Substitutions in a nanobody against a HicB family antitoxin

The starting design was a 116-residue nanobody (VHH) modelled against a type II toxin-antitoxin system HicB family antitoxin from Rosenbergiella collisarenosi, or possibly one domain of it. All structures and binding outcomes here came from prediction, and none from the bench. Residues are numbered sequentially along each chain, without an antibody numbering scheme.

Target: MKYALKIEFDPNTDSYLATCRDLPLMASVGCTLADCILEASYGLQAAIELEKEQGRPEPIPSKAFDNEYLVAPASNGSF

Starting design: QVQLVESGGGLVQPGGRLRLSCAASGFTFSVNIMQWYRQSPGTERELVAAINIFGEYKDYGDSVKGRFTISRDNAKTTVYLEMNSLKPEDTATYYCSAVYRGVMYWGRGTQVTVSS

Folding the sequences together gives this model.
């Protein structure tokens, strides 16, 4: 299941910021776009786990806007 | 090495207030979600509050809404919990936690005791 992320570059911090409308607690930062997407996959996983702990269902992903990225949550079970 | 160190716990009377701090170190990058949990003997650990990387979004356990406030200072890599209107049922060990690269890290805890 993939979530739509807004990913924006901030020249003041020289980094990318990813946010998710479906999981507002998730916000991830990376020095490159690829790093930001990787960090966001972990951020999505963490936000979903917190929703489950609070007794809330995993949110249904919204449809991505044209300028958004589709990213899947990282797997549970870190090696 | 990732390390989380809680401080600010203690004994306080009902209706009192405390401020907990959690100093985080050993992260090579900003932590996505920082949290406070608490646990009393014989109970499961429960979420008290969570805050995202910029402090823009916060979540609270139902029993503490309106009384507790989470905040963070990324320059100091520190998360705070302001606890107001404390009740005996708030007595617990309070743990700071952080999610970093899919792993949840925990501090050793700080004791908060609310008793007359």
């Amino acid at each position: 299941m993939k979530y739509a992320l807004k990913i924006e570059f901030d020249p003041n911090t020289d980094s990318y910021l990813a946010t998710c409308r479906d999981l507002p607690l998730m916000a991830s930062v990376g020095c490159t776009l690829a790093d930001c997407i990787l960090e966001a996959s972990y951020g999505l996983q963490a936000a979903i786990e917190l929703e489950k702990e609070q007794g809330r269902p995993e949110p249904i992903p919204s449809k991505a806007f044209d300028n958004e990225y589709l990213v899947a949550p990282a797997s549970n079970g870190s090696f | 090495q990732v390390q989380l160190v809680e401080s600010g716990g203690g004994l306080v009377q009902p209706g009192g207030r405390l401020r907990l701090s959690c100093a985080a170190s050993g992260f090579t990058f900003s932590v996505n979600i920082m949290q406070w949990y608490r646990q009393s003997p014989g109970t499961e650990r429960e979420l008290v509050a969570a805050i995202n990387i910029f402090g823009e979004y916060k979540d609270y356990g139902d029993s503490v809404k309106g009384r507790f406030t989470i905040s963070r200072d990324n320059a100091k890599t520190t998360v705070y919990l302001e606890m107001n209107s404390l009740k005996p049922e708030d007595t617990a060990t309070y743990y700071c936690s952080a999610v970093y690269r899919g792993v949840m890290y925990w501090g050793r805890g700080t004791q908060v005791t609310v008793s007359s």

The binder's CDR2 lay across a strand and loop region of the target: Phe54 on Leu17, Ile53 on Ala27, and Asn52 and Tyr57 by Pro24 and Leu25. The binder's Ile33, Gln35, Leu47 and Val99 rested on a target helix, from Ala46 to Gln54. Binder Tyr37 hydrogen-bonded to target Glu53, while binder Asp59 and Arg101 formed salt bridges with target Arg56 and Glu39, respectively.

Step 1. Following D59E and R101H, the complex showed about the same predicted binding. In CDR2, the longer Glu59 kept the salt bridge to target Arg56 and stayed near the like charge of target Glu51. In CDR3, His101 exchanged the salt bridge with target Glu39 for a hydrogen bond and packed on target Tyr42, which may have compensated. Neither substitution was kept.

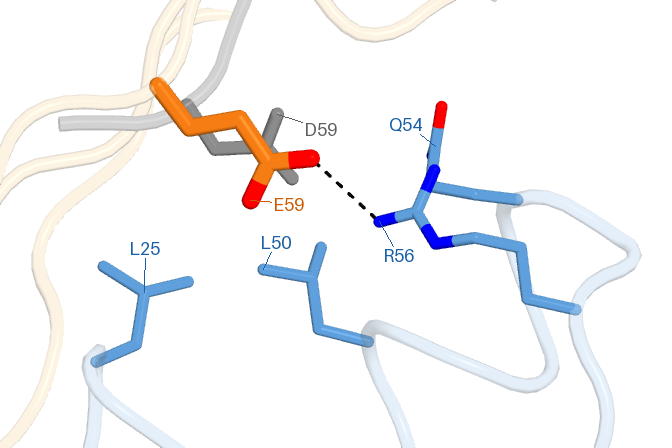
D59E with target Leu25, Leu50, Gln54 and Arg56, showing the old side chain in gray, the new in orange and target residues in blue. Throughout, dashed lines are the polar contacts of just the one model drawn; the discussion ignores those that don't recur across predictions.

Step 2. With N32S, I53V and F54L, the binder was predicted to grip the target worse. Asn32 in CDR1 had hydrogen-bonded to target Ser28, while Ile53 and Phe54 had covered target Ala27 and Leu17. The variant could not be placed with confidence, so no single cause emerged, and it was dropped.

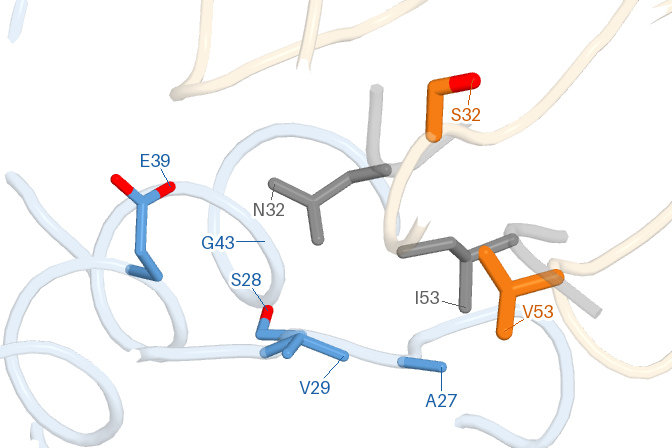
I53V and N32S with target Ala27, Ser28, Val29, Glu39 and Gly43.

Step 3. For N32E, Y57L, D59E and G102S together, modelled binding worsened. The set replaced the binder's hydrogen-bond partner for target Ser28 with an acid and removed the ring on target Pro24 and Leu25. It also lengthened the acid facing target Arg56 and added a side chain near target Tyr42. No reliable pose showed which mattered, and the starting design remained the running best.

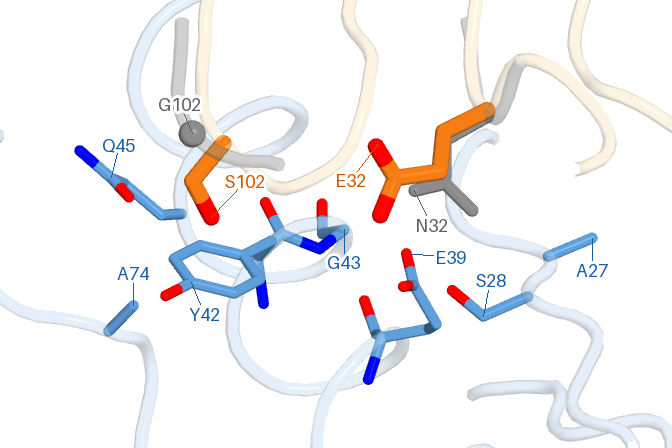
N32E and G102S laid onto the earlier design's pose, near target Ser28, Glu39, Tyr42 and Gln45.

Step 4. In the V99I variant, predicted recognition of the target roughly equalled that of the running best. This CDR3 residue packed on target Ala46 before and after, so the extra methyl group apparently added little. It was not kept.

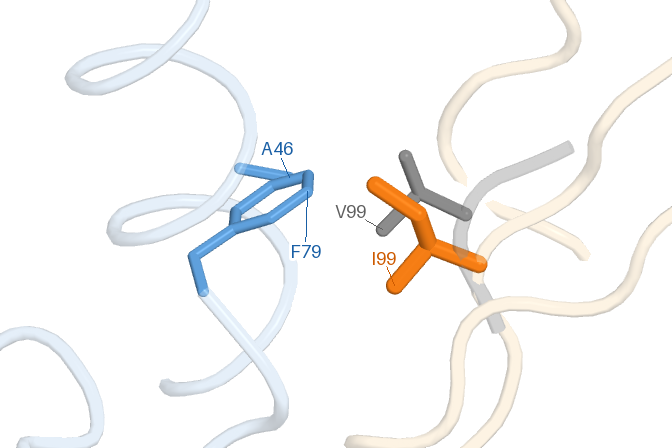
V99I with target Ala46 and Phe79.

Step 5. Y100R was modelled next and appeared to enhance binding. Tyr100 in CDR3 had made no steady contact, whereas Arg100 formed a salt bridge with target Glu39. A further positive charge beside this acid was the likely source of the gain, although packing also shifted elsewhere. This became the running best.

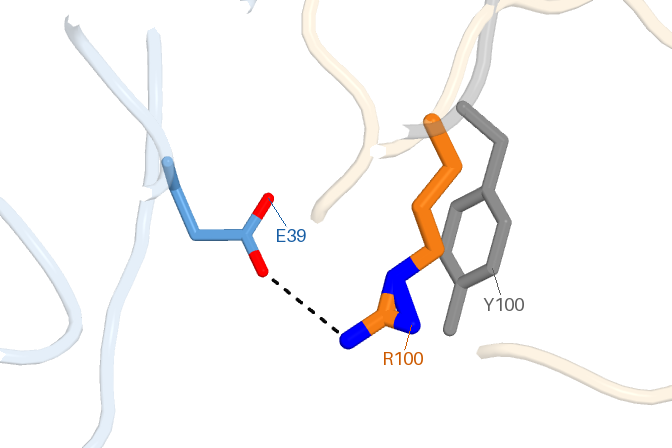
Y100R with target Glu39.

Step 6. Following F54V and M104Q, the complex showed improved predicted binding. Phe54 had by now spanned target Leu17, Thr19 and Ala27, and Val54 reached only Leu17. Binder position 104 in CDR3 had no steady contact with either side chain. Binder Ala50 regained its packing on target Leu25, but the contacts did not clearly explain the gain. Both substitutions were carried forward.

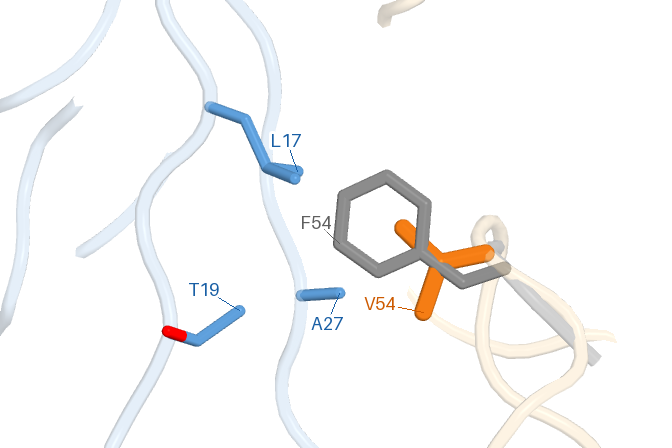
F54V with target Leu17, Thr19 and Ala27.

Step 7. With I33L and Q35W in CDR1, the modelled grip on the target weakened. Leu33 touched target Leu25, Ala46 and Ala47, as Ile33 had. Gln35 had grazed target Leu50, but Trp35 found no steady partner, and binder Ala50 lost target Leu25. The bulky indole may have fitted poorly beside the helix, though it was not tested alone. The pair was discarded.

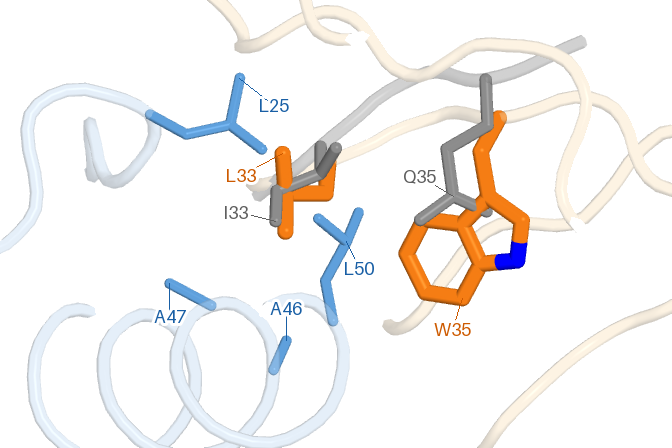
I33L and Q35W with target Leu25, Ala46, Ala47 and Leu50.

Step 8. For G102N, computed binding held about level. Gly102 in CDR3 had only brushed target Tyr42 and Gln45. Asn102 packed on Tyr42 and hydrogen-bonded to the backbone of target Ala74, but the added contacts brought no clear benefit, and it was not kept.

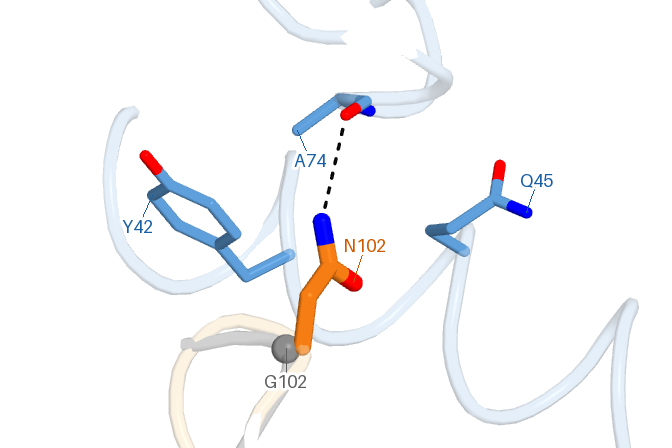
G102N with target Tyr42, Gln45 and Ala74.

Step 9. In the N52D variant, modelled recognition was much like that of the running best. Asp52 still packed on target Leu25 but lost target Ala27 and the hydrogen bond to the backbone of target Pro24, consistent with a carboxylate lacking the amide's donor. New hydrogen bonds from binder Asp59 and the Tyr60 backbone to target Gln54 may have offset this. Asn52 stayed.

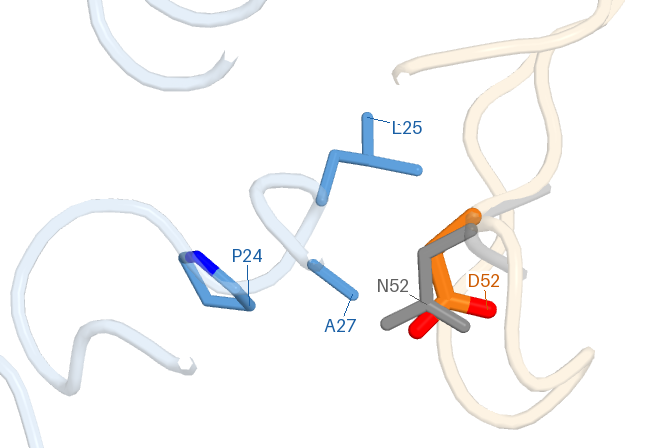
N52D with target Pro24, Leu25 and Ala27.

Step 10. The model of Y57Q indicated stronger binding. Gln57 packed on target Pro24 and Leu25, like the tyrosine before it. Binder Ala50 moved from target Leu25 to Leu50, binder Ile33 left Leu25, and binder Asp59 gained Leu25 and a hydrogen bond to target Gln54. The gain may have come from this resettling, and Y57Q joined the running best.

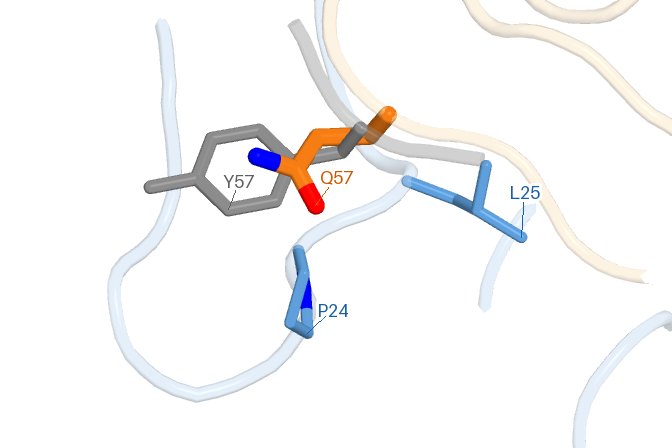
Y57Q with target Pro24 and Leu25.

Step 11. Following R101N, the complex showed impaired predicted binding. Asn101 kept the packing on target Tyr42 but lost the salt bridge to target Glu39. Unlike histidine in step 1, this short neutral side chain made no replacement hydrogen bond, suggesting that contact with the acid mattered. Arg101 was retained.

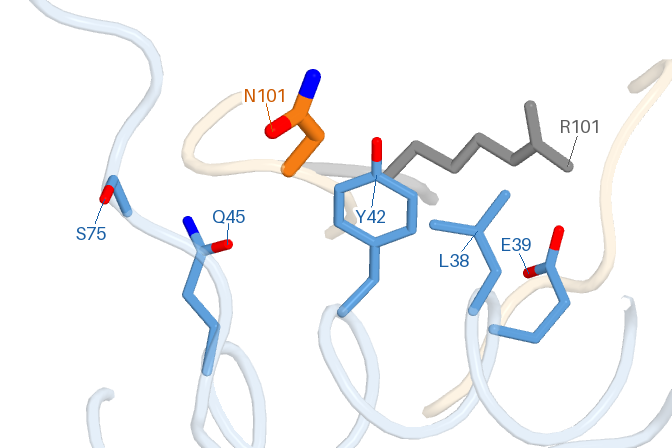
R101N with target Leu38, Glu39, Tyr42 and Gln45.

Step 12. With K58A and G102N, the binder was expected to hold the target better. Position 58 in CDR2 only skimmed target Leu25, before and after. Asn102 again met target Tyr42 and the Ala74 backbone, and now also packed against and hydrogen-bonded to target Asn76. Because G102N alone had been neutral in an earlier background, the credit could not be assigned. Both were carried forward.

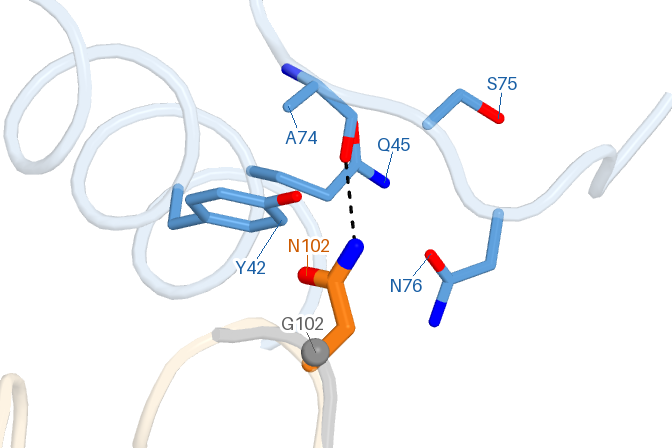
G102N with target Tyr42, Gln45, Ala74 and Asn76.

Step 13. For V31K, Q57Y and V99I, predicted binding improved. Position 31 in CDR1 made no steady contact either way, and the restored Tyr57 lay on target Pro24 and Leu25. Val99 had only grazed target Ala46, whereas Ile99 packed on target Leu50, as binder Gln35 now did too. Better cover of that leucine may have helped, though other packing was lost and no substitution was isolated here. All three entered the running best.

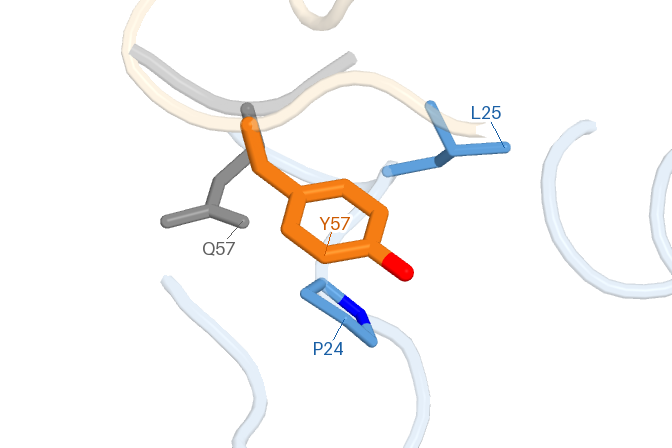
Q57Y with target Pro24 and Leu25.

Step 14. In the Q35Y and V54W variant, predicted recognition was far poorer than in the running best. Tyr35 still packed on target Leu50. Val54 had most recently rested on target Ala27, while Trp54 lay on target Leu17 and Thr19. Binder Asn52 lost Ala27 and its hydrogen bond to the target Pro24 backbone, and binder Ile33 lost Leu50. Either large ring might have displaced its neighbours, and both were rejected.

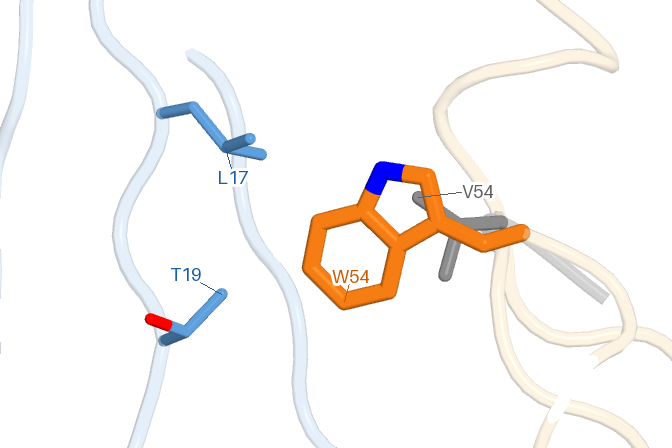
V54W with target Leu17 and Thr19, with the old binder laid onto the new pose.

Step 15. N32S, M34L, I53V and V54F were modelled together and appeared to strengthen binding. CDR1 positions 32 and 34 had no steady contact before or after. Val53 kept target Ala27 but gave up Ser28 and Val29, and binder Lys31 picked up Val29. The returning Phe54 spread over target Leu17, Thr19, Ala27 and Ser28. Its flat ring plausibly suited these strands beside a smaller neighbour, though it was not tested separately. All four were kept, including two that had fared worse alongside F54L in step 2.

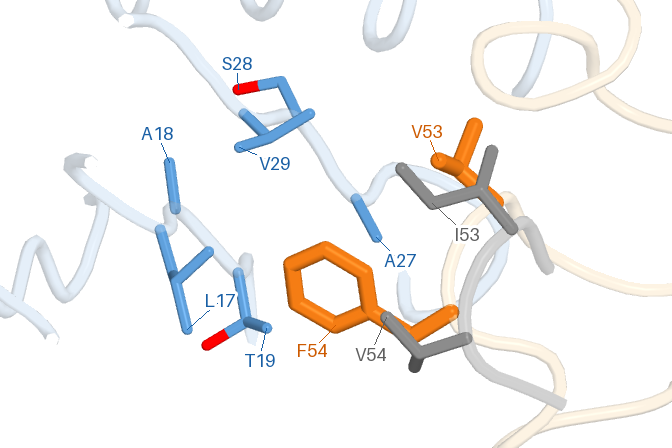
V54F and I53V with target Leu17, Thr19, Ala27, Ser28 and Val29.

Step 16. Following F54W and Y57R, the complex showed severely impaired predicted binding. The substitutions enlarged the ring on the target strands and put a charge where Tyr57 had covered the nonpolar target Pro24 and Leu25. No dependable pose was obtained. Trp54 had now appeared in both of the steepest declines, though never alone. The running best stood.

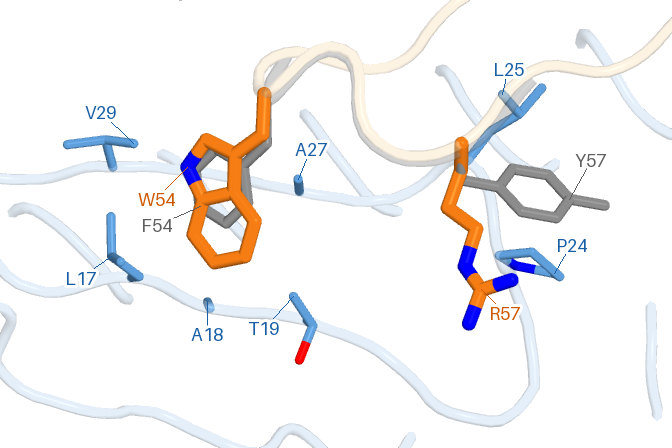
F54W and Y57R with target Leu17, Thr19, Pro24, Leu25 and Ala27.

Step 17. With N52H and R101K, the computed grip loosened. His52 kept target Leu25 and Ala27 but lost the hydrogen bond to the target Pro24 backbone. Lys101 kept target Tyr42 but, despite its charge, did not pair with target Glu39, which gained binder Lys31 as a partner. Steps 9 and 11 made the loss at position 101 the likelier cause. Neither substitution was kept.

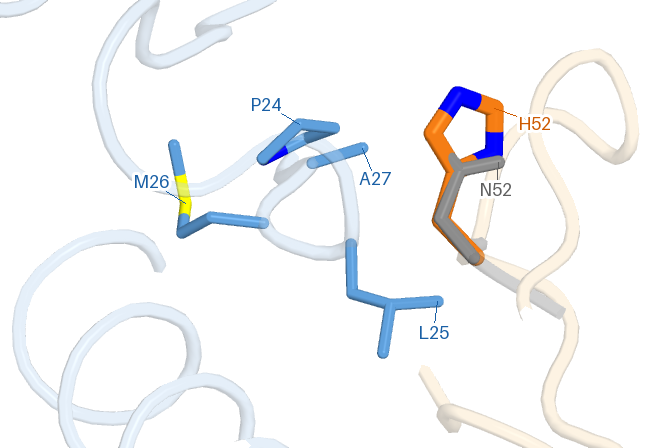
N52H with target Pro24, Leu25, Met26 and Ala27.

The design from step 15 was the best overall, with a confidently modelled interface and far better predicted binding than the start. It carried V31K, N32S, M34L, I53V, K58A, V99I, Y100R, G102N and M104Q.

Final design: QVQLVESGGGLVQPGGRLRLSCAASGFTFSKSILQWYRQSPGTERELVAAINVFGEYADYGDSVKGRFTISRDNAKTTVYLEMNSLKPEDTATYYCSAIRRNVQYWGRGTQVTVSS

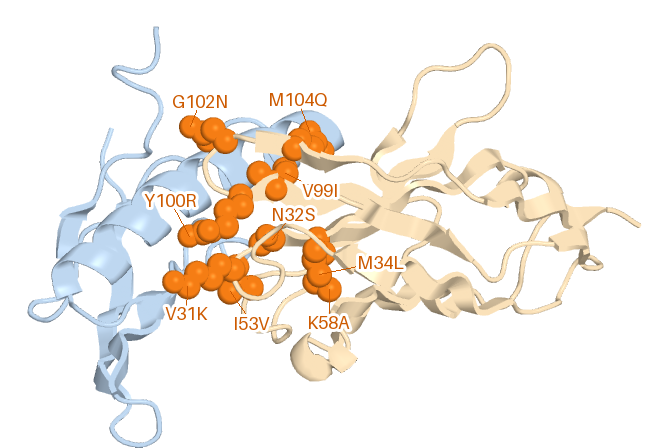
The whole final complex, with the target in pale blue, the binder in pale orange and side chains that differ from the start as orange spheres.

The predictions favored arginines at binder positions 100 and 101, both paired with target Glu39, which was the best-supported preference. The final model also placed a small amide at binder 102, against target Tyr42 and the Ala74 backbone. Along the target helix, binder Gln35, Leu47 and Ile99 covered Leu50, while binder Tyr37 and Asp59 supplied polar partners for Glu53 and Arg56. Leu47 and Tyr37 were never varied.

On the target's strands and loop, the predictions favored compact, uncharged packing: binder Val53 and Phe54 over Ala27, Leu17 and Thr19, and binder Asn52 and Tyr57 by Pro24 and Leu25. Val54 and Gln57 also served in earlier backgrounds. The predictions argued against Asn or Lys at binder 101. They also disfavored large aromatics at 35, Trp at 54, and Leu or Arg at 57, although, like Lys101, these were seen only in combination with other substitutions.